# Minibinder design against ribosome maturation factor RimP from Lactobacillaceae

Target sequence: MSELTDKVAKLIAPIISDFKDINLFDIDFNKEGSDWYLHVYVDKNGGISVDDCALISDQISTKLDGYPDLIETAYYLDVSSPGAERVLKTENSLNQSINKYVHVSLYQKINGKKEFEGYLTQVNKNDLVIEYLDKGRQKKLSFNRPDIAQIRLAIDFSKLG

Starting binder: MKLTVEEFKRRFGEALKRFREAGVKLGFRVRRSPKGVVIAPNLDQSPAEIEDPELRRLLKRVYREVKEALEEARR

This is the structural model for those sequences.
């Protein structure tokens, strides 16, 4: 989290805490095309409802309107559930994703490839391990954490048959 | 595509009910802009994790429809 997203997280935490079983999953502030977006990702056990998401969005918007100097650029507020292909940014999110299908991108190619998919089987201090089937054989790859540009959940289309 | 909460429920409500009854994890995206508020479904669970074939096919269809609606809204 950046300094800005930390400030936003602290400001909206009381709003999130008023909703039963809803947690703040992540906050991100980035430019997409010509526009800036403040993404607030919220999660609920069993799934967030559209009513919850809309109400949270309205309350966050109202709160932020009281702090117009916090974000100096024009921006859109985007409140959403994390999604099936969510980026895994924290140790907790990595540990919760053990045995889930993930996509790993690297800063530099290894053996001609920068992107890999498989089931995340180990989350270690300095590396992550994925396992996948290649021509019917179980294989595994280890990635040093500094080499990883992004890790996110992914959809294993081989199981959609 | 621009959806109010009511229009979203009208368009996707039956599918959402079936998913909720089966314990399938669905989510939502609410985007606020000067032009208004847009609501769209968000897919929080991989279709590959759904064992019921009929339910998996329904989820894949909803996912495709959502992507199409979001692409239309960007135009």
């Amino acid at each position: 989290m950046s300094e800005l997203t930390d400030k936003v997280a602290k400001l909206i935490a009381p709003i999130i805490s008023d909703f039963k079983d809803i947690n703040l999953f992540d906050i991100d502030f980035n430019k997409e095309g010509s526009d800036w977006y403040l993404h607030v990702y919220v999660d609920k056990n069993g799934g967030i409802s559209v009513d919850d998401c809309a109400l949270i969005s309205d309350q966050i918007s109202t709160k932020l309107d009281g702090y117009p100097d916090l974000i100096e650029t024009a921006y859109y507020l985007d409140v959403s559930s994390p999604g099936a292909e969510r980026v895994l940014k924290t140790e907790n999110s990595l540990n919760q994703s053990i045995n889930k299908y993930v996509h790993v991108s690297l800063y530099q190619k290894i053996n001609g490839k920068k992107e890999f998919e498989g089931y995340l089987t180990q989350v270690n201090k300095n590396d992550l391990v994925i396992e996948y089937l290649d021509k019917g054989r179980q294989k595994k790859l280890s990635f040093n954490r500094p080499d990883i540009a992004q890790i996110r959940l992914a959809i294993d289309f081989s199981k959609l048959g | 595509m621009k959806l109010t909460v009511e229009e979203f429920k009208r368009r996707f409500g039956e599918a959402l009910k079936r998913f909720r009854e089966a314990g399938v994890k669905l989510g939502f995206r609410v985007r606020r802009s000067p032009k208004g508020v847009v609501i769209a479904p968000n897919l929080d669970q991989s279709p590959a994790e759904i064992e019921d074939p009929e339910l998996r096919r329904l989820l894949k269809r909803v996912y495709r429809e959502v992507k199409e609606a979001l692409e239309e809204a960007r135009r």

All structures and binding effects described here were computed, and none were measured.

## The binder's Glu49 loop and second helix

The swap E49D left predicted binding about level with the starting design, which remained the template. It shortened an acidic loop residue by one carbon. Neither version could be placed reliably on the target, so there were no contacts to compare.

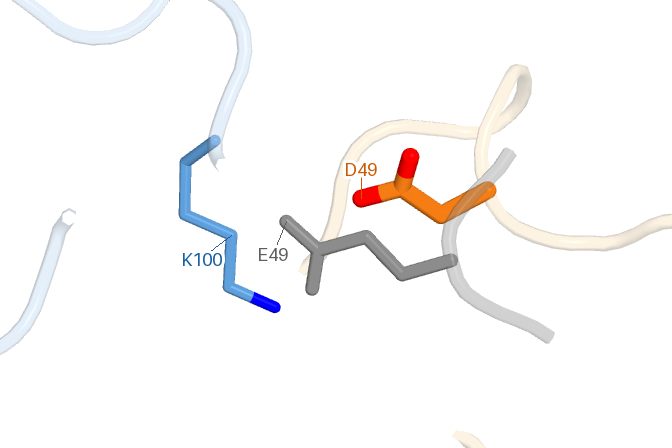
E49D near the target's Lys100, with the old side chain in gray, the new one in orange and target residues in blue. Here and below, any dashes link polar atoms that lie close in one sampled model; the text goes by what most predictions agree on, which may be fewer bonds.

With L59M and A73L, both in the second helix, the modelled interface improved greatly, and this mutant became the template. The binder now had a defined position on the target. Its Leu73 rested against the target's Tyr76, where a leucine offers more nonpolar surface than an alanine, while its Met59 made no consistent contact. The swaps came together, so neither could be credited alone.

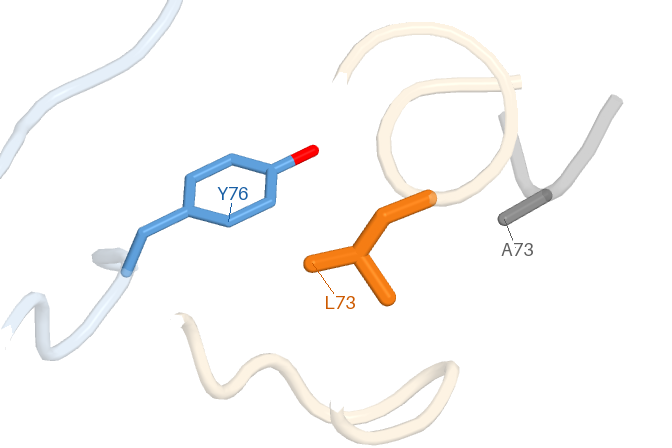
A73L beside the target's Tyr76.

## Contacts around the target's Tyr76 to Ser81

N42E was predicted to impair binding severely. In the binder's second strand, Asn42 had hydrogen-bonded to the side chain and backbone of the target's Ser81, whereas Glu42 only grazed that serine and the nearby Gly83. A carboxylate cannot donate hydrogen bonds as an amide can, which may explain the loss. The binder's distant Met1, Leu73 and Arg74 also lost contacts.

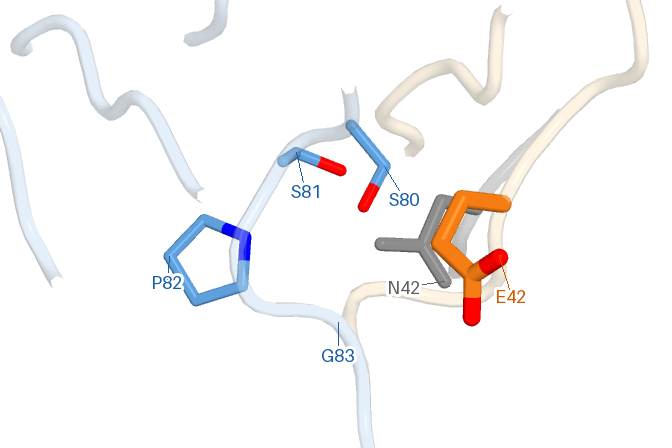
N42E with the target's Ser80, Ser81, Pro82 and Gly83.

The R74L mutant scored below the template. Near the binder's C-terminus, Arg74 had formed a salt bridge with the target's Asp35 and lain against its Tyr76. Leu74 held neither contact, probably because it lacked both the charge and the reach. A new salt bridge between binder Lys9 and target Asp51 did not make up the difference.

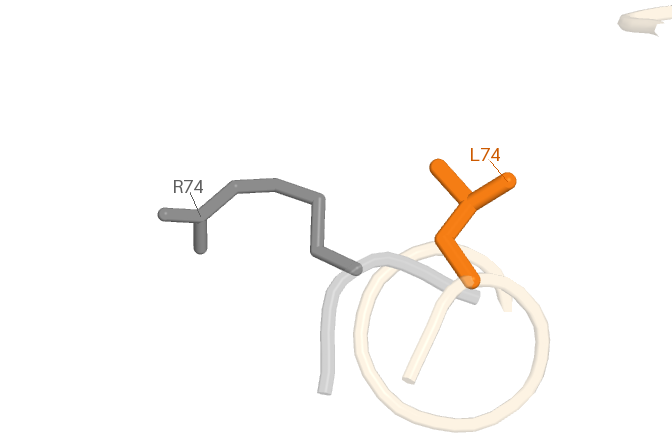
R74L, with the old binder superimposed on the new pose and no target residue near enough to draw.

The modelled interface deteriorated when R29E was combined with L73F. Arg29, in the binder's first strand, had lain across the target's Asp78 and Ser80 and formed a salt bridge with the aspartate. Glu29 stayed in place but set one negative charge beside another, and the binder's Phe73 did not keep the leucine's contact with target Tyr76. Either swap could have contributed.

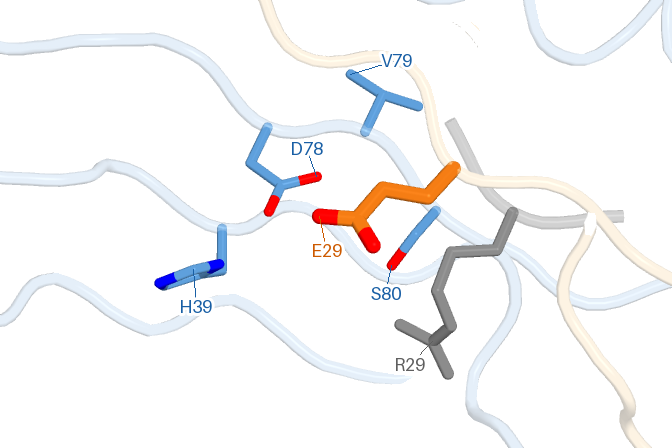
R29E with the target's His39, Asp78, Val79 and Ser80.

R29L together with L73V scored far below the template. The binder's Leu29 still touched the target's Ser80 but lost Asp78, and its shorter Val73 no longer held on to the target's Tyr76. Removing a salt bridge and trimming a nonpolar contact were both plausible costs, though the pair could not separate them.

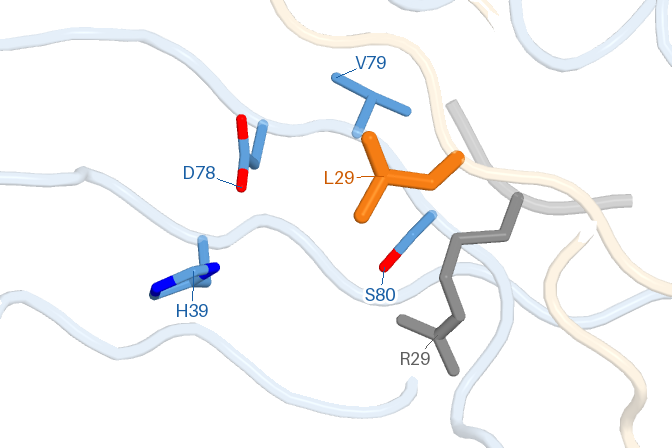
R29L with the target's His39, Asp78, Val79 and Ser80.

A mutant carrying N42K and R74N was predicted to impair binding. The binder's Lys42 kept a hydrogen bond to the backbone of target Ser81 but traded that serine's side chain for Ser80. Its Asn74 touched and hydrogen-bonded to the target's Tyr76, without the salt bridge to Asp35. The binder's Pro47 also slipped off the target's Ile155 and Leu160. The new polar contacts apparently did not repay these losses.

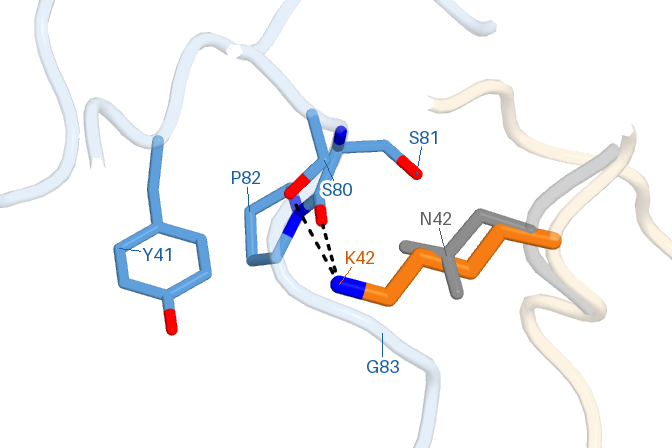
N42K with the target's Tyr41 and Ser80 to Gly83, the old binder being superimposed on the new pose.

N42Q was predicted to improve binding substantially and was carried into the template, joining L59M and A73L. Like the asparagine, the binder's Gln42 hydrogen-bonded to the side chain and backbone of the target's Ser81. The only added contact was remote, between binder Met1 and target Asp58. An extra carbon may have let the same amide meet the serine more comfortably, but the contacts alone did not explain so large a gain.

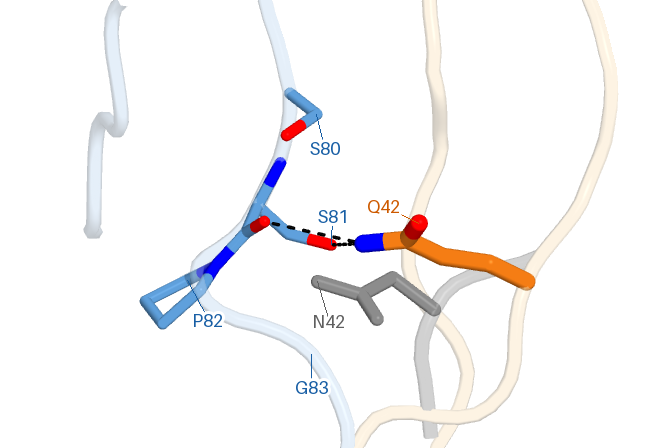
N42Q with the target's Ser80, Ser81, Pro82 and Gly83.

## The binder's strands and the target surface around Val50

The first-strand swaps F28W and R31F made the modelled interface deteriorate sharply. The binder's Trp28 kept the phenylalanine's contacts with the target's Ile48, Ser49, Val50 and Cys53, along with its backbone hydrogen bonds to Ser81. Its Phe31 still touched the target's Tyr37 and lay near Asp78, but lost the arginine's salt bridge to that aspartate and its contact with Tyr76. The missing charge was one likely cost. The larger indole may have been another, since binder Phe8 also left target Val50.

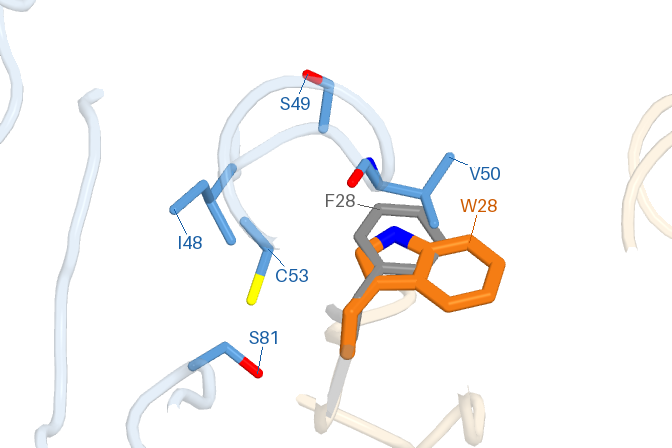
F28W with the target's Ile48, Ser49, Val50, Cys53 and Ser81.

I39A scored far below the template. Ile39, in the binder's second strand, had only brushed the target's Val50 and Ala54, and Ala39 brushed just the valine. So small a local change hardly explained the result. The isoleucine may have supported the binder's own fold, as binder Met1 and Arg32 both lost contacts with the target's helix.

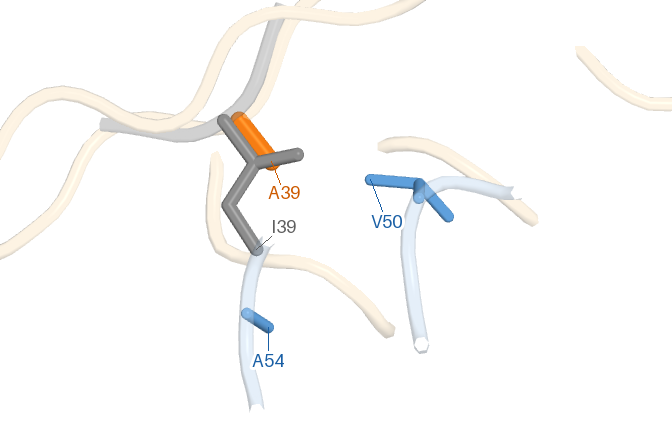
I39A with the target's Val50 and Ala54.

On its own, R29E was predicted to impair binding heavily. The binder's Glu29 again lay across the target's Asp78 and Ser80, replacing a salt bridge with like charges in close quarters. With no second swap involved, this pointed to charge pairing as the main value of the arginine. A salt bridge gained between binder Lys25 and target Asp43 did not rescue the mutant.

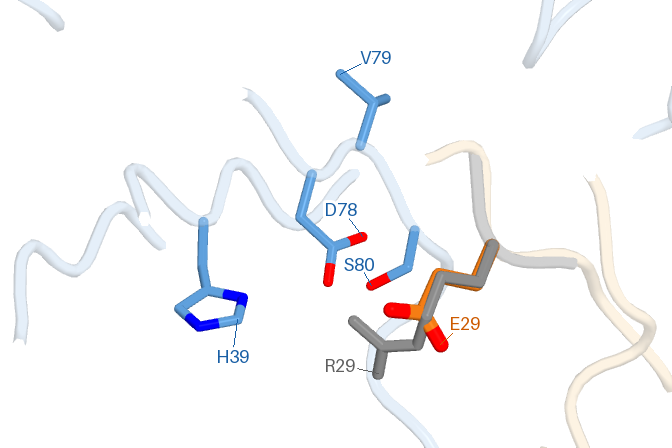
R29E with the target's His39, Asp78, Val79 and Ser80.

After G27H and S33I, the modelled interface deteriorated drastically, and the binder could no longer be positioned with confidence. At opposite ends of its first strand, Gly27 had sat lightly against the target's Ser81 and Ser33 had touched the target's Tyr76. Both swaps put bulk where a small residue had been, so crowding was a reasonable guess, although neither was tested separately.

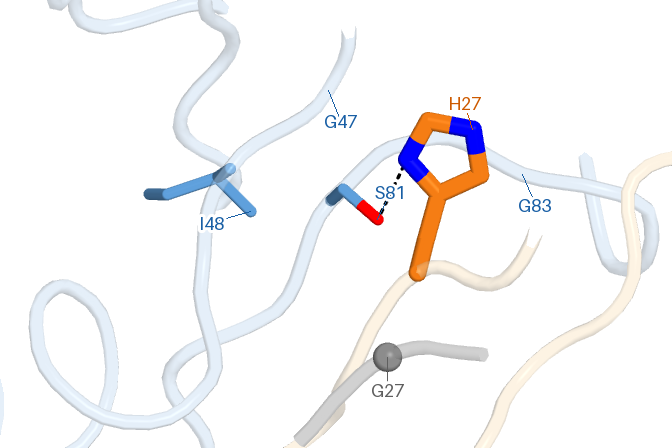
G27H with the target's Gly47, Ile48, Ser81 and Gly83.

## Loops and side chains flanking the strand pairing

The loop mutant with P47N and E49D scored well below the template, by a large margin. The binder's Pro47 had nestled against the target's Ile155, and its Glu49 had formed a salt bridge with the target's Lys100. Asn47 found no lasting partner, and the shorter Asp49 merely skimmed target Lys159. Binder Asp44 also lost its hydrogen bonds to target Ser81 and Gly83, suggesting that the whole loop had shifted.

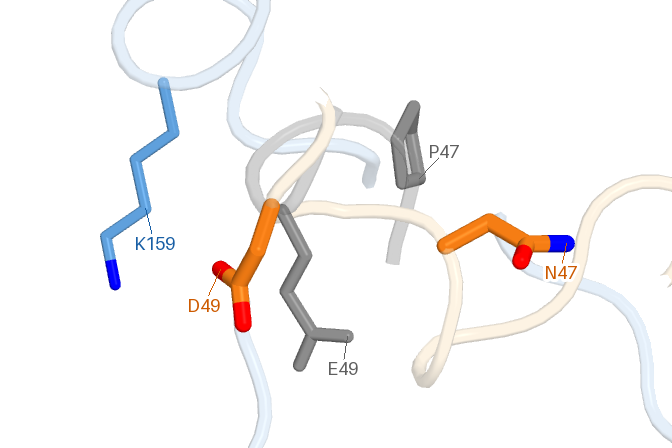
P47N and E49D near the target's Lys159, with the old binder superimposed on the new pose.

F8I was predicted to impair binding greatly. From the binder's first helix, Phe8 had reached the target's Val50, which the shorter, branched Ile8 failed to do. Binder Val5 picked up that valine, but binder Phe28 lost the target's Ile48. The ring may therefore have both covered the nonpolar patch and braced the other phenylalanine.

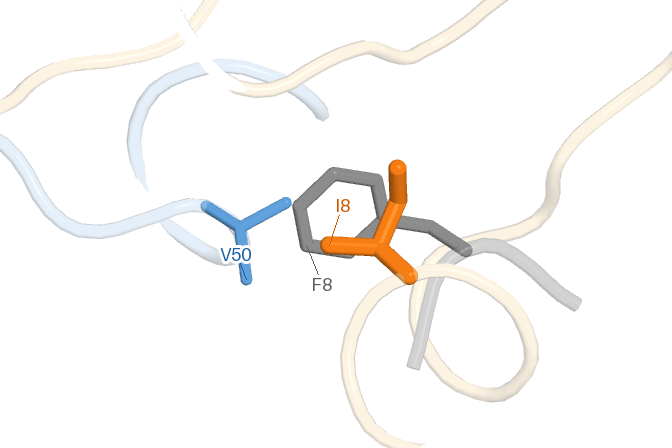
F8I beside the target's Val50.

Combining R29Q with R32Q caused a large deterioration of the modelled interface. The binder's Gln29 hydrogen-bonded to the target's Asp78 in place of the salt bridge. Its Gln32 kept the arginine's hydrogen bond to target Ser57, contact with Ser61 and backbone pairing with Leu77, but lost the salt bridge to Asp58. Much of the fit survived, which suggested that neutral amides were poor substitutes for positive charge on this acidic surface.

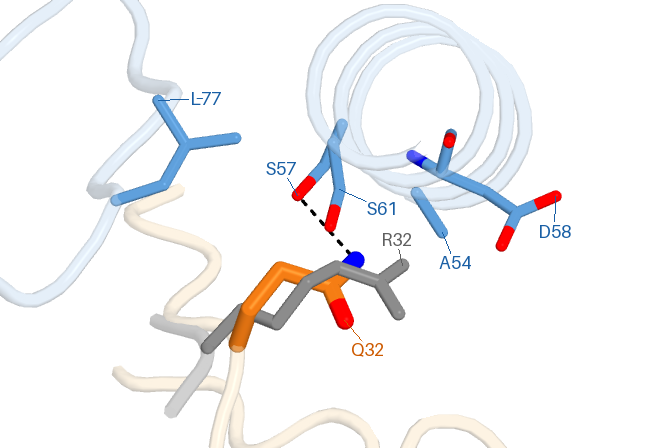
R32Q with the target's Ala54, Ser57, Asp58, Ser61 and Leu77.

The mutant bearing I39L and D44Q fell far below the template in predicted binding. The binder's Leu39 was as marginal to the target's Val50 and Ala54 as the isoleucine had been. Its Asp44 had hydrogen-bonded to target Ser81 and the backbone of Gly83, whereas Gln44 only hovered over that loop. Binder Gln42 also lost its bond to the backbone of target Ser81. A disrupted polar network was the visible change, but a cost from I39L could not be excluded.

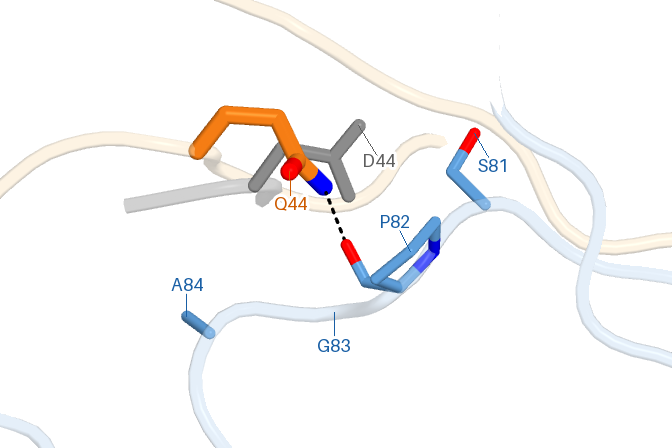
D44Q with the target's Ser81, Pro82, Gly83 and Ala84.

L43Q was predicted to impair binding severely. In the binder's second strand, Gln43 kept the leucine's backbone hydrogen bond with the target's Ala84, and only the remote contact between binder Met1 and target Ala54 disappeared. The contacts did not account for the drop; the leucine may have helped the binder hold its shape.

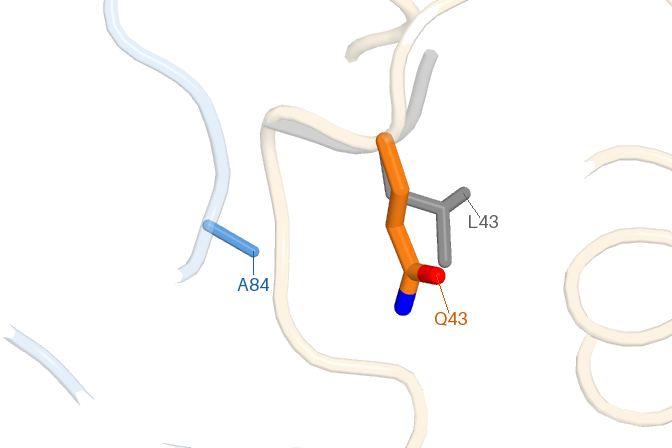
L43Q beside the target's Ala84.

With F28Y and L73M, the modelled interface deteriorated steeply. The binder's Tyr28 retained the phenylalanine's contacts with the target's Ile48 to Val50, Cys53 and Ser81, and its Met73 still met the target's Tyr76. Only binder Met1 lost its hold, on target Ala54 and Asp58. A hydroxyl in a largely nonpolar site or a more flexible methionine could have been costly, but the contacts gave no clear answer.

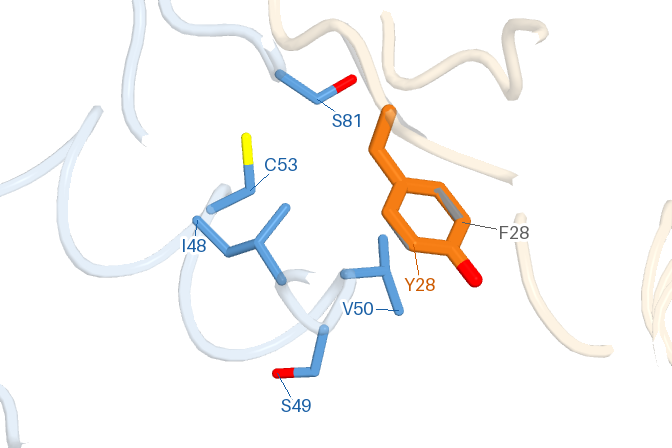
F28Y with the target's Ile48, Ser49, Val50, Cys53 and Ser81.

## The complete interface

The best design carried L59M, A73L and N42Q. It scored far above the starting binder and had a confidently predicted interface.

Final binder: MKLTVEEFKRRFGEALKRFREAGVKLGFRVRRSPKGVVIAPQLDQSPAEIEDPELRRLMKRVYREVKEALEELRR

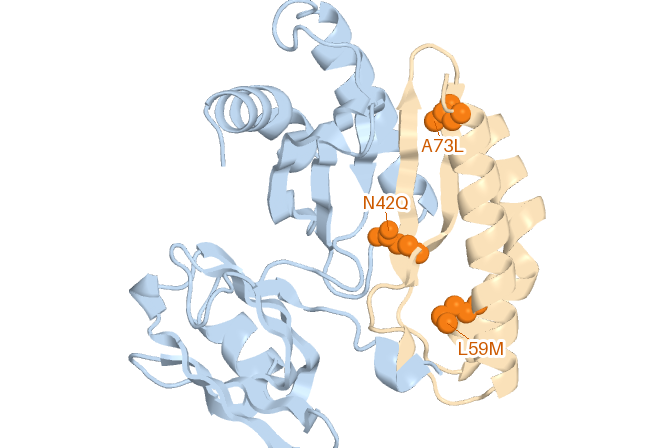
The final complex, with the target in pale blue, the binder in pale orange and the side chains that differ from the start as orange spheres.

The predictions favored a binder whose first strand paired with the target's Leu77, Val79 and Ser81 through backbone hydrogen bonds. They favored arginines at binder positions 29 and 31 for target Asp78, at 32 for Asp58 and at 74 for Asp35, although only 29 and 74 were changed alone. Binder Phe8 and Phe28 covered the nonpolar patch around target Val50, and binder Leu73 met target Tyr76.

At the target's Ser81 to Ala84 loop, the preferred arrangement was a neutral amide at binder position 42, with glutamine ahead of asparagine, and a short hydrogen-bond acceptor in binder Asp44. Beyond it, binder Pro47 and Glu49 supplied a nonpolar contact with target Ile155 and a salt bridge to target Lys100.

The predictions argued against acidic residues at binder positions 29 and 42, against removing the arginines' charge and, less certainly, against added bulk at 27, 28 or 33. They also favored keeping the binder's hydrophobic Ile39 and Leu43, even though those side chains had little direct contact with the target.